# Mutations in a nanobody designed against the putative HNH nuclease YajD

The target is the putative HNH nuclease YajD, or possibly one domain of it: MSAQWHGWYSLPVWTGDLRPNQLMREPWCRECARRGIRTRATVVDHIQPHRGNWARFIDRDNLQSLCKSCHDRKTALEMAAEKRQNRGHF

The starting nanobody, numbered sequentially along its chain, is: QVQLQESGGGLVQPGGSLRLSCAASGTGASLRFAGWYRQAPGKERELVASITSVGMTMYAESVEGRFTISRDNVKNTLYLQMNSLKPEDTAMYYCRDFITGSWGQGTQVTVSS

Computed backbone of the complex, before any changes:
């Protein structure tokens, strides 16, 4: 079931290392910064969804800092793309 | 500035064992969250084993039960005990500090009859 990695975000490796280190390296939302706007990041996001792949989950190069608004927009776009792919896939 | 140095590679027959070491030096070196990768010729570098700050270990399916990652916090050294080696384990092995993103230069492991 896709939920088997749900607990990974509660692990000390995430809460004590990956997330806080990413926010320290990149404290401003990456997407807002591309638009010239400084917005404090509050979410650490996987650039490529890890989908239960541990190597992808722990890869610091697969992390980005986003504000909630940009994160929510990215999630919505990924969900819309998945629906189009599933409906057109035969 | 963290520097990582692997050692312990070599030529070994199928079924043999090797123990790799990765010594960390430099300001702030700790290997608190670290792992081993390998890269065979013509293939992408892949994670083999990782160990977290609290000692939780994760292994690639291809090595589980045969390889053991460990850490010596006093010596600031990461180990990979490789048992029951197969020709497909032939690769350059790299250690990585996941906190700093630093890589070692690698140590060659060759499993051949």
């Amino acid at each position: 079931m896709s939920a088997q990695w749900h607990g990974w975000y509660s692990l000390p490796v995430w809460t004590g290392d990956l997330r806080p280190n990413q926010l320290m390296r990149e404290p401003w939302c990456r997407e807002c910064a591309r638009r010239g706007i400084r917005t404090r990041a509050t979410v650490v996001d996987h650039i490529q969804p890890h989908r239960g792949n541990w190597a992808r989950f722990i890869d610091r190069d697969n992390l980005q800092s986003l504000c909630k608004s940009c994160h929510d927009r990215k999630t919505a776009l990924e969900m819309a793309a998945e629906k189009r792919q599933n409906r057109g896939h035969f | 500035q963290v520097q990582l140095q692997e050692s312990g590679g070599g030529l070994v027959q199928p079924g043999g064992s090797l123990r790799l070491s990765c010594a960390a030096s430099g300001t702030g070196a700790s290997l608190r969250f670290a792992g081993w990768y390998r890269q065979a010729p013509g293939k992408e570098r892949e994670l083999v084993a990782s160990i977290t700050s609290v000692g939780m270990t994760m292994y690639a399916e291809s090595v589980e039960g045969r390889f053991t990652i460990s850490r010596d916090n006093v010596k600031n050294t990461l180990y990979l005990q490789m048992n029951s080696l197969k020709p497909e384990d032939t690769a350059m092995y790299y250690c990585r500090d996941f906190i700093t993103g630093s890589w070692g230069q690698g140590t060659q492991v060759t499993v051949s009859s």

All structures and binding effects described here are computed predictions, not experimental measurements.

## T100R

T100R, in CDR3 of the binder, is predicted to favor binding to the target. The starting design cannot be placed on YajD with confidence, whereas the variant adopts a pose in which R100 makes a backbone hydrogen bond to the target's loop residue R60. Such a bond does not require an arginine side chain, so it leaves the gain unexplained. This variant becomes the parent, the design on which subsequent mutations are made and against which they are judged.

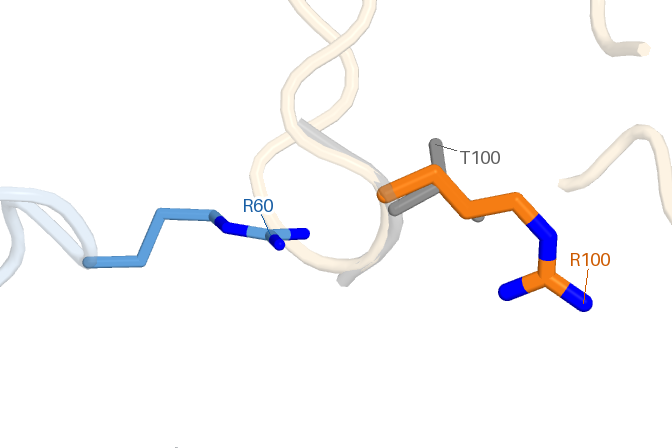
T100R near target R60, with the old side chain in gray, the new one in orange and target residues in blue. Only one of the repeated predictions is pictured each time, with dashes for its possible hydrogen bonds; the description keeps to bonds found in a majority of the models.

## F33Q

The modeling suggests that F33Q, in CDR1, greatly loosens binding relative to the parent. F33 rests against the target's V13, L18 and I58, helical residues that together form a hydrophobic patch. With glutamine, no reliable pose emerges. A polar amide is probably a poor partner for these aliphatic side chains, which cannot replace the hydrogen bonds it makes with water. The parent keeps F33.

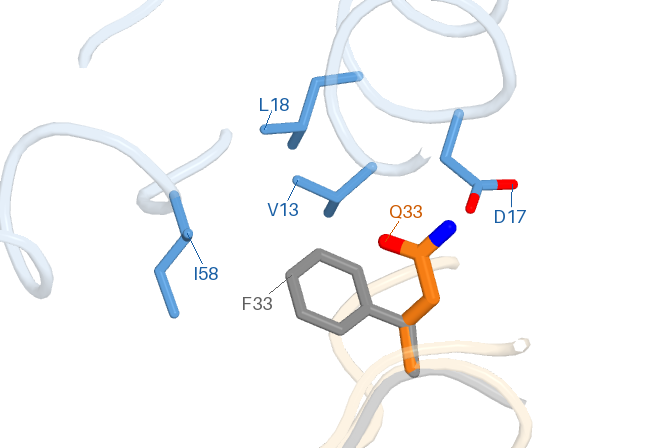
F33Q superimposed on the parent's pose, with target V13, D17, L18 and I58.

## M58Y

The M58Y variant, altered in CDR2, is likely to bind far less avidly than the parent. The binder's M58 lies against the target's W54, and the tyrosine variant has no dependable placement. Methionine can bend to follow an indole ring, while the broader, more rigid tyrosine may not fit the same space. The mutation is discarded.

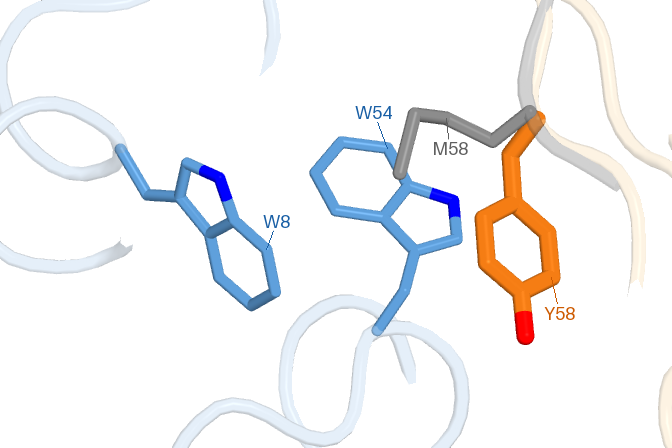
M58Y superimposed on the parent's pose, with target W8 and W54.

## F98V

For predicted binding, the CDR3 mutation F98V is beneficial. Phenylalanine and valine both contact the target's I58, so the partner is unchanged and the contacts alone do not account for the gain. One possibility is that the compact valine preserves the hydrophobic contact while letting the loop settle more easily. F98V joins T100R in the parent.

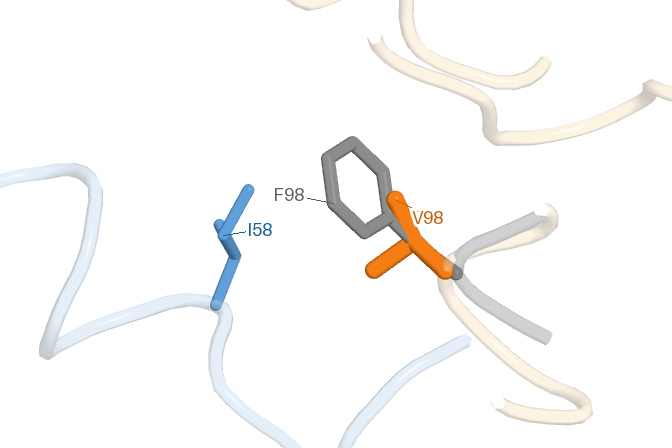
F98V beside target I58.

## M58K

M58K, in CDR2, is predicted to disfavor binding strongly. The parent's methionine packs against target W54, but with lysine the complex is no longer modeled with confidence. Lysine is also long and flexible, which suggests that these properties are insufficient and that its charged tip is unwelcome here. M58 is retained.

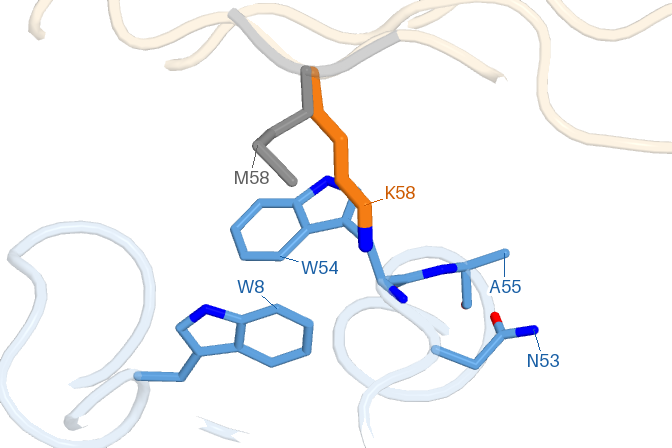
M58K superimposed on the parent's pose, with target W8, N53, W54 and A55.

## R100T

The modeled complex suggests that R100T, which restores the original CDR3 threonine, leaves binding essentially unchanged. Threonine makes the same backbone hydrogen bond to target R60 as arginine. The advantage that arginine gave the starting design is thus no longer evident with V98 present, and seems to depend on the surrounding sequence. The parent keeps R100.

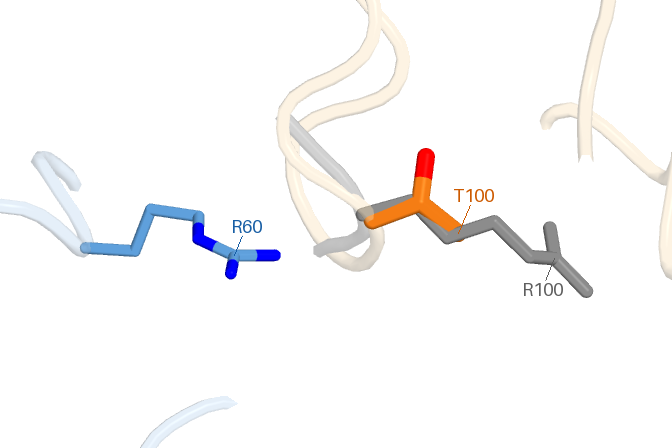
R100T near target R60.

## F33L

The F33L variant is likely to bind much more avidly than the parent. At this CDR1 position, leucine meets the target's V13, L18 and I58, just as phenylalanine does. Since the partners are the same, the gain plausibly comes from shape: a smaller, branched side chain may nest among these aliphatic residues better than a flat ring. The binder's R100 loses its backbone hydrogen bond to target R60, so the improvement does not depend on that bond. The new parent carries F33L, F98V and T100R.

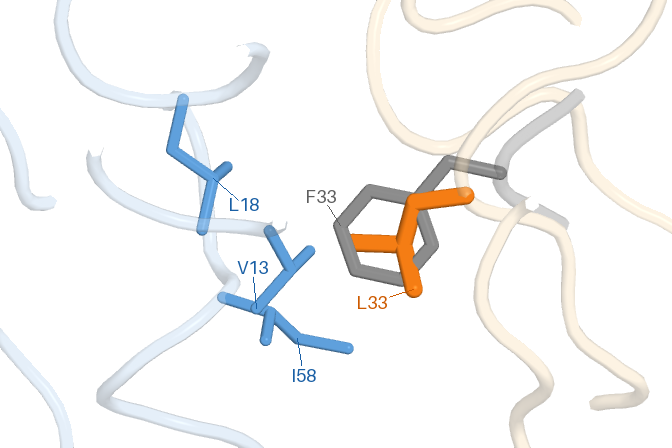
F33L with target V13, L18 and I58.

## R32K

For predicted binding, R32K in CDR1 is about neutral. R32 both packs against the target's helical residue D17 and forms a salt bridge with it. Lysine keeps the packing and the positive charge, but the salt bridge disappears. That ion pair therefore appears dispensable, at least while a long basic side chain remains against D17. The parent keeps R32.

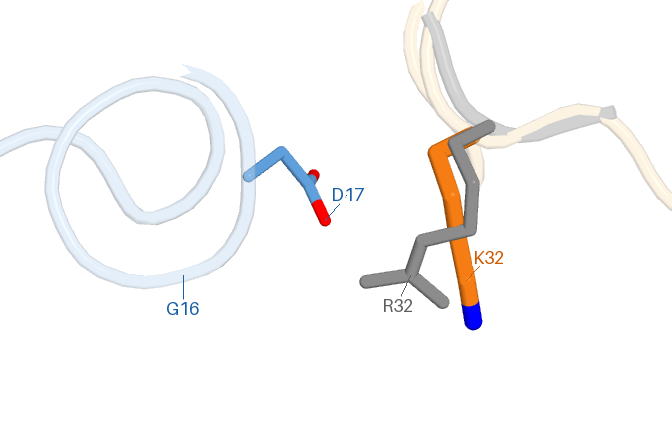
R32K beside target G16 and D17.

## M58G

M58G is predicted to disfavor binding markedly. Glycine removes the CDR2 side chain that lies against target W54, and no credible pose remains. It adds neither bulk nor charge, so the loss suggests that methionine's packing is itself valuable, although greater backbone flexibility could also contribute. The mutation is not carried forward.

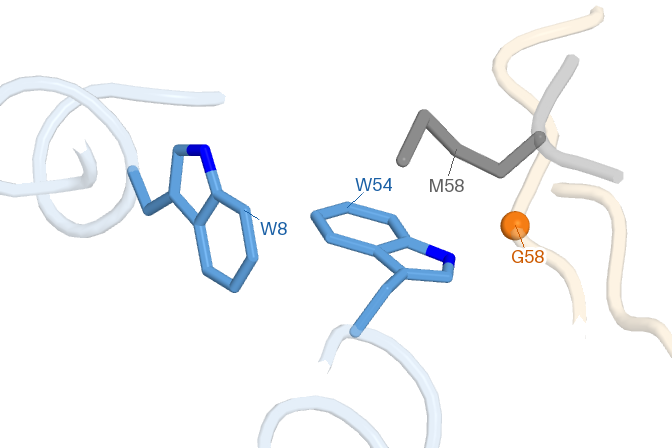
M58G with target W8 and W54.

## S50G

The modeled complex suggests that S50G, in CDR2, loosens binding considerably. S50 forms a hydrogen bond with target W54, whereas glycine only grazes that residue, and the binder's M56 also loses its packing against it. Elsewhere, the binder's framework residue L47 gains contact with target I58, its R96 forms a salt bridge with target D61, and its R100 recovers the backbone hydrogen bond to target R60. These additions evidently do not compensate, which suggests that the serine helps seat CDR2 on the tryptophan. S50 is retained.

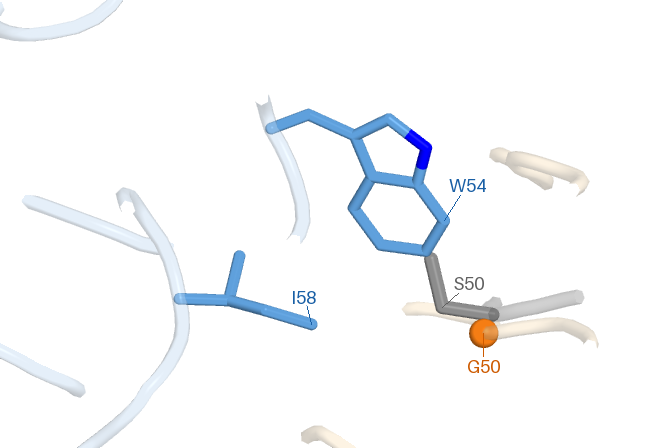
S50G with target W54 and I58.

## I99Q

The I99Q variant, altered in CDR3, is likely to bind far less avidly than the parent. I99 packs against D17, L18 and N21 along a target helix and makes a backbone hydrogen bond to target R60. Glutamine keeps that bond and the contacts with D17 and N21, and adds a hydrogen bond to N21, but it no longer packs against L18. The binder's R32 also loses its packing on D17, while its R100 regains the backbone bond to R60. The nonpolar contact with L18 is probably worth more than the added hydrogen bonds, and the parent keeps I99.

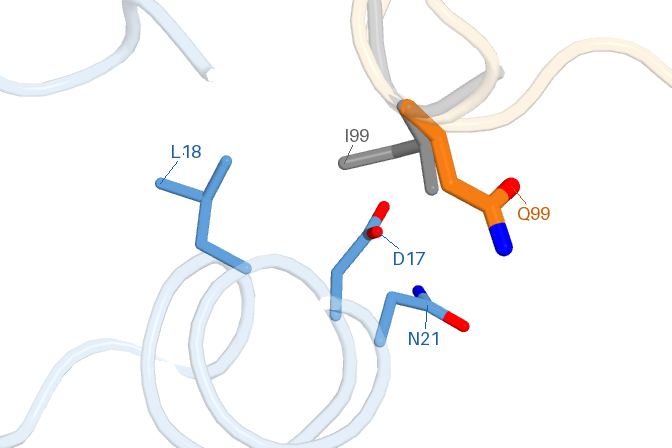
I99Q with target D17, L18 and N21.

## S50D

For predicted binding, S50D in CDR2 is highly detrimental. The serine's hydrogen bond to target W54 gives way to a complex with no well-defined pose. Aspartate can accept hydrogen bonds, but it is larger and charged, and may be costly to bury beside the indole. Together with the glycine result, this points to a need for a small, neutral polar group. The parent is unchanged.

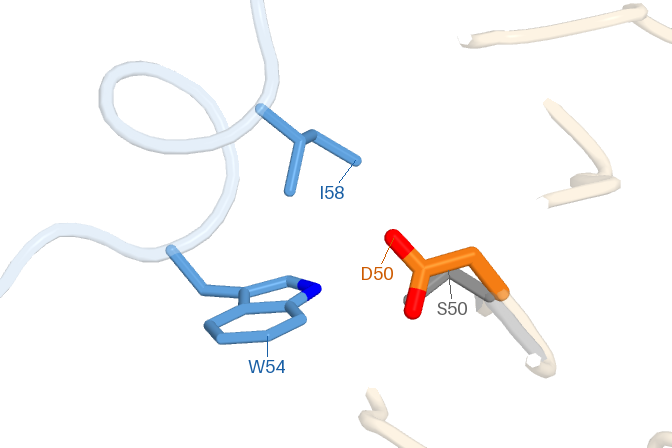
S50D superimposed on the parent's pose, with target W54 and I58.

## I99L

I99L, in CDR3, is predicted to have a roughly neutral influence on binding. Leucine reproduces isoleucine's packing against target D17, L18 and N21, along with the backbone hydrogen bond to R60. The contrast with glutamine suggests that this position needs an aliphatic side chain that reaches L18, while the exact branching matters little. The parent keeps I99.

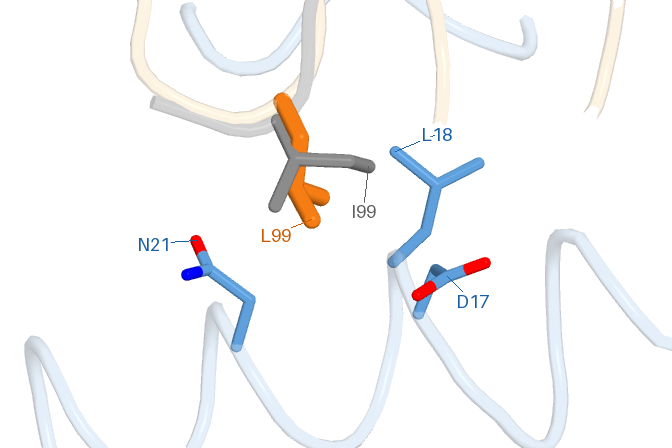
I99L with target D17, L18 and N21.

## R96Q

The modeling suggests that R96Q, in CDR3, greatly loosens binding relative to the parent. R96 makes only a glancing contact with target R60, yet the glutamine variant cannot be positioned reliably. So slight a contact does not explain the loss. The arginine may support the conformation of CDR3 or contribute through its charge, and it is retained.

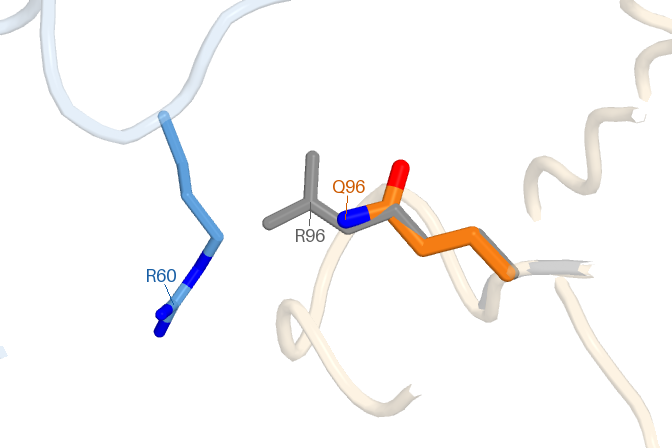
R96Q superimposed on the parent's pose, with target R60.

## R96P

The R96P variant is likely to bind much less avidly than the parent. Here too, an arginine that merely brushes target R60 is replaced and the pose becomes uncertain. Proline could distort the backbone at the base of CDR3, but glutamine is also poorly tolerated, so the simpler inference is that the arginine itself is needed. The mutation is discarded.

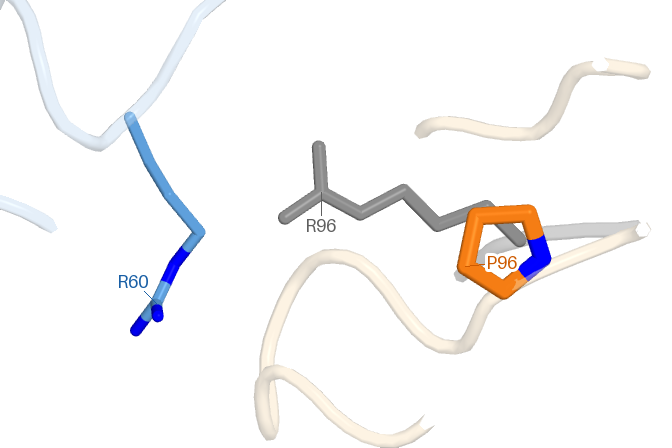
R96P superimposed on the parent's pose, with target R60.

## L33Y

For predicted binding, L33Y in CDR1 is strongly detrimental. Leucine sits against the target's V13, L18 and I58, whereas tyrosine yields no trustworthy complex. It restores the aromatic bulk of phenylalanine and adds a hydroxyl that this nonpolar patch probably cannot satisfy. All the residues tried here fit a preference for a moderately sized, wholly hydrophobic side chain. The parent keeps L33.

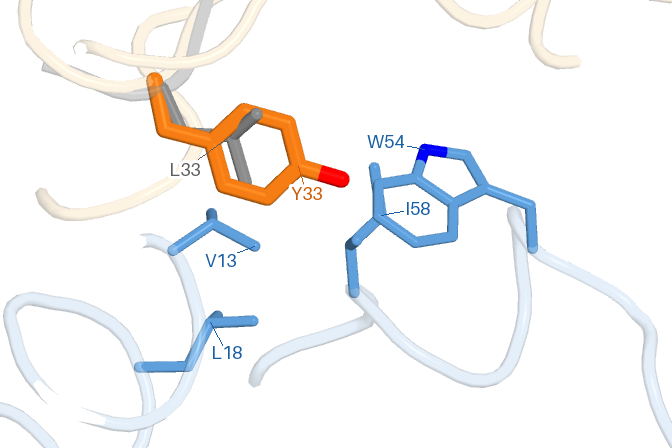
L33Y superimposed on the parent's pose, with target V13, L18, W54 and I58.

## The resulting design

The best design overall carries F33L, F98V and T100R: QVQLQESGGGLVQPGGSLRLSCAASGTGASLRLAGWYRQAPGKERELVASITSVGMTMYAESVEGRFTISRDNVKNTLYLQMNSLKPEDTAMYYCRDVIRGSWGQGTQVTVSS

It is predicted to bind far better than the starting nanobody, although confidence in its modeled interface is only moderate.

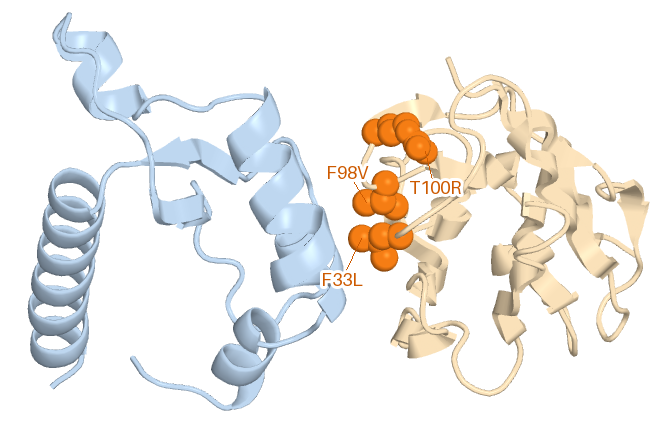
The whole final complex, with the target in pale blue, the binder in pale orange and the side chains that differ from the start as orange spheres.

## What YajD asks of a binder

The predictions favor aliphatic side chains against the target's V13, L18 and I58. Leucine at binder position 33 covers this patch and gives the largest single gain, valine at 98 suits I58 better than phenylalanine, and either isoleucine or leucine at 99 reaches L18 while keeping a backbone hydrogen bond to R60.

The target's W54 is the other apparent anchor. It is best served by the binder's small, hydrogen-bonding S50 and flexible, nonpolar M58. The binder's M56 also packs against W54 and L11, its T52 against V13 and its L47 against A55, though these positions are untested. Arginine is favored at binder position 96 for reasons the contacts do not reveal. There is more freedom at 32, where lysine can replace arginine against target D17, and at 100, where threonine does about as well as arginine in a design carrying V98.

The predictions argue against polar or aromatic residues at binder position 33, glutamine at 99, glycine or aspartate at 50, tyrosine, lysine or glycine at 58, and glutamine or proline at 96. More generally, they favor preserving a close fit to the target's hydrophobic patch and W54 over gaining hydrogen bonds or salt bridges at its expense.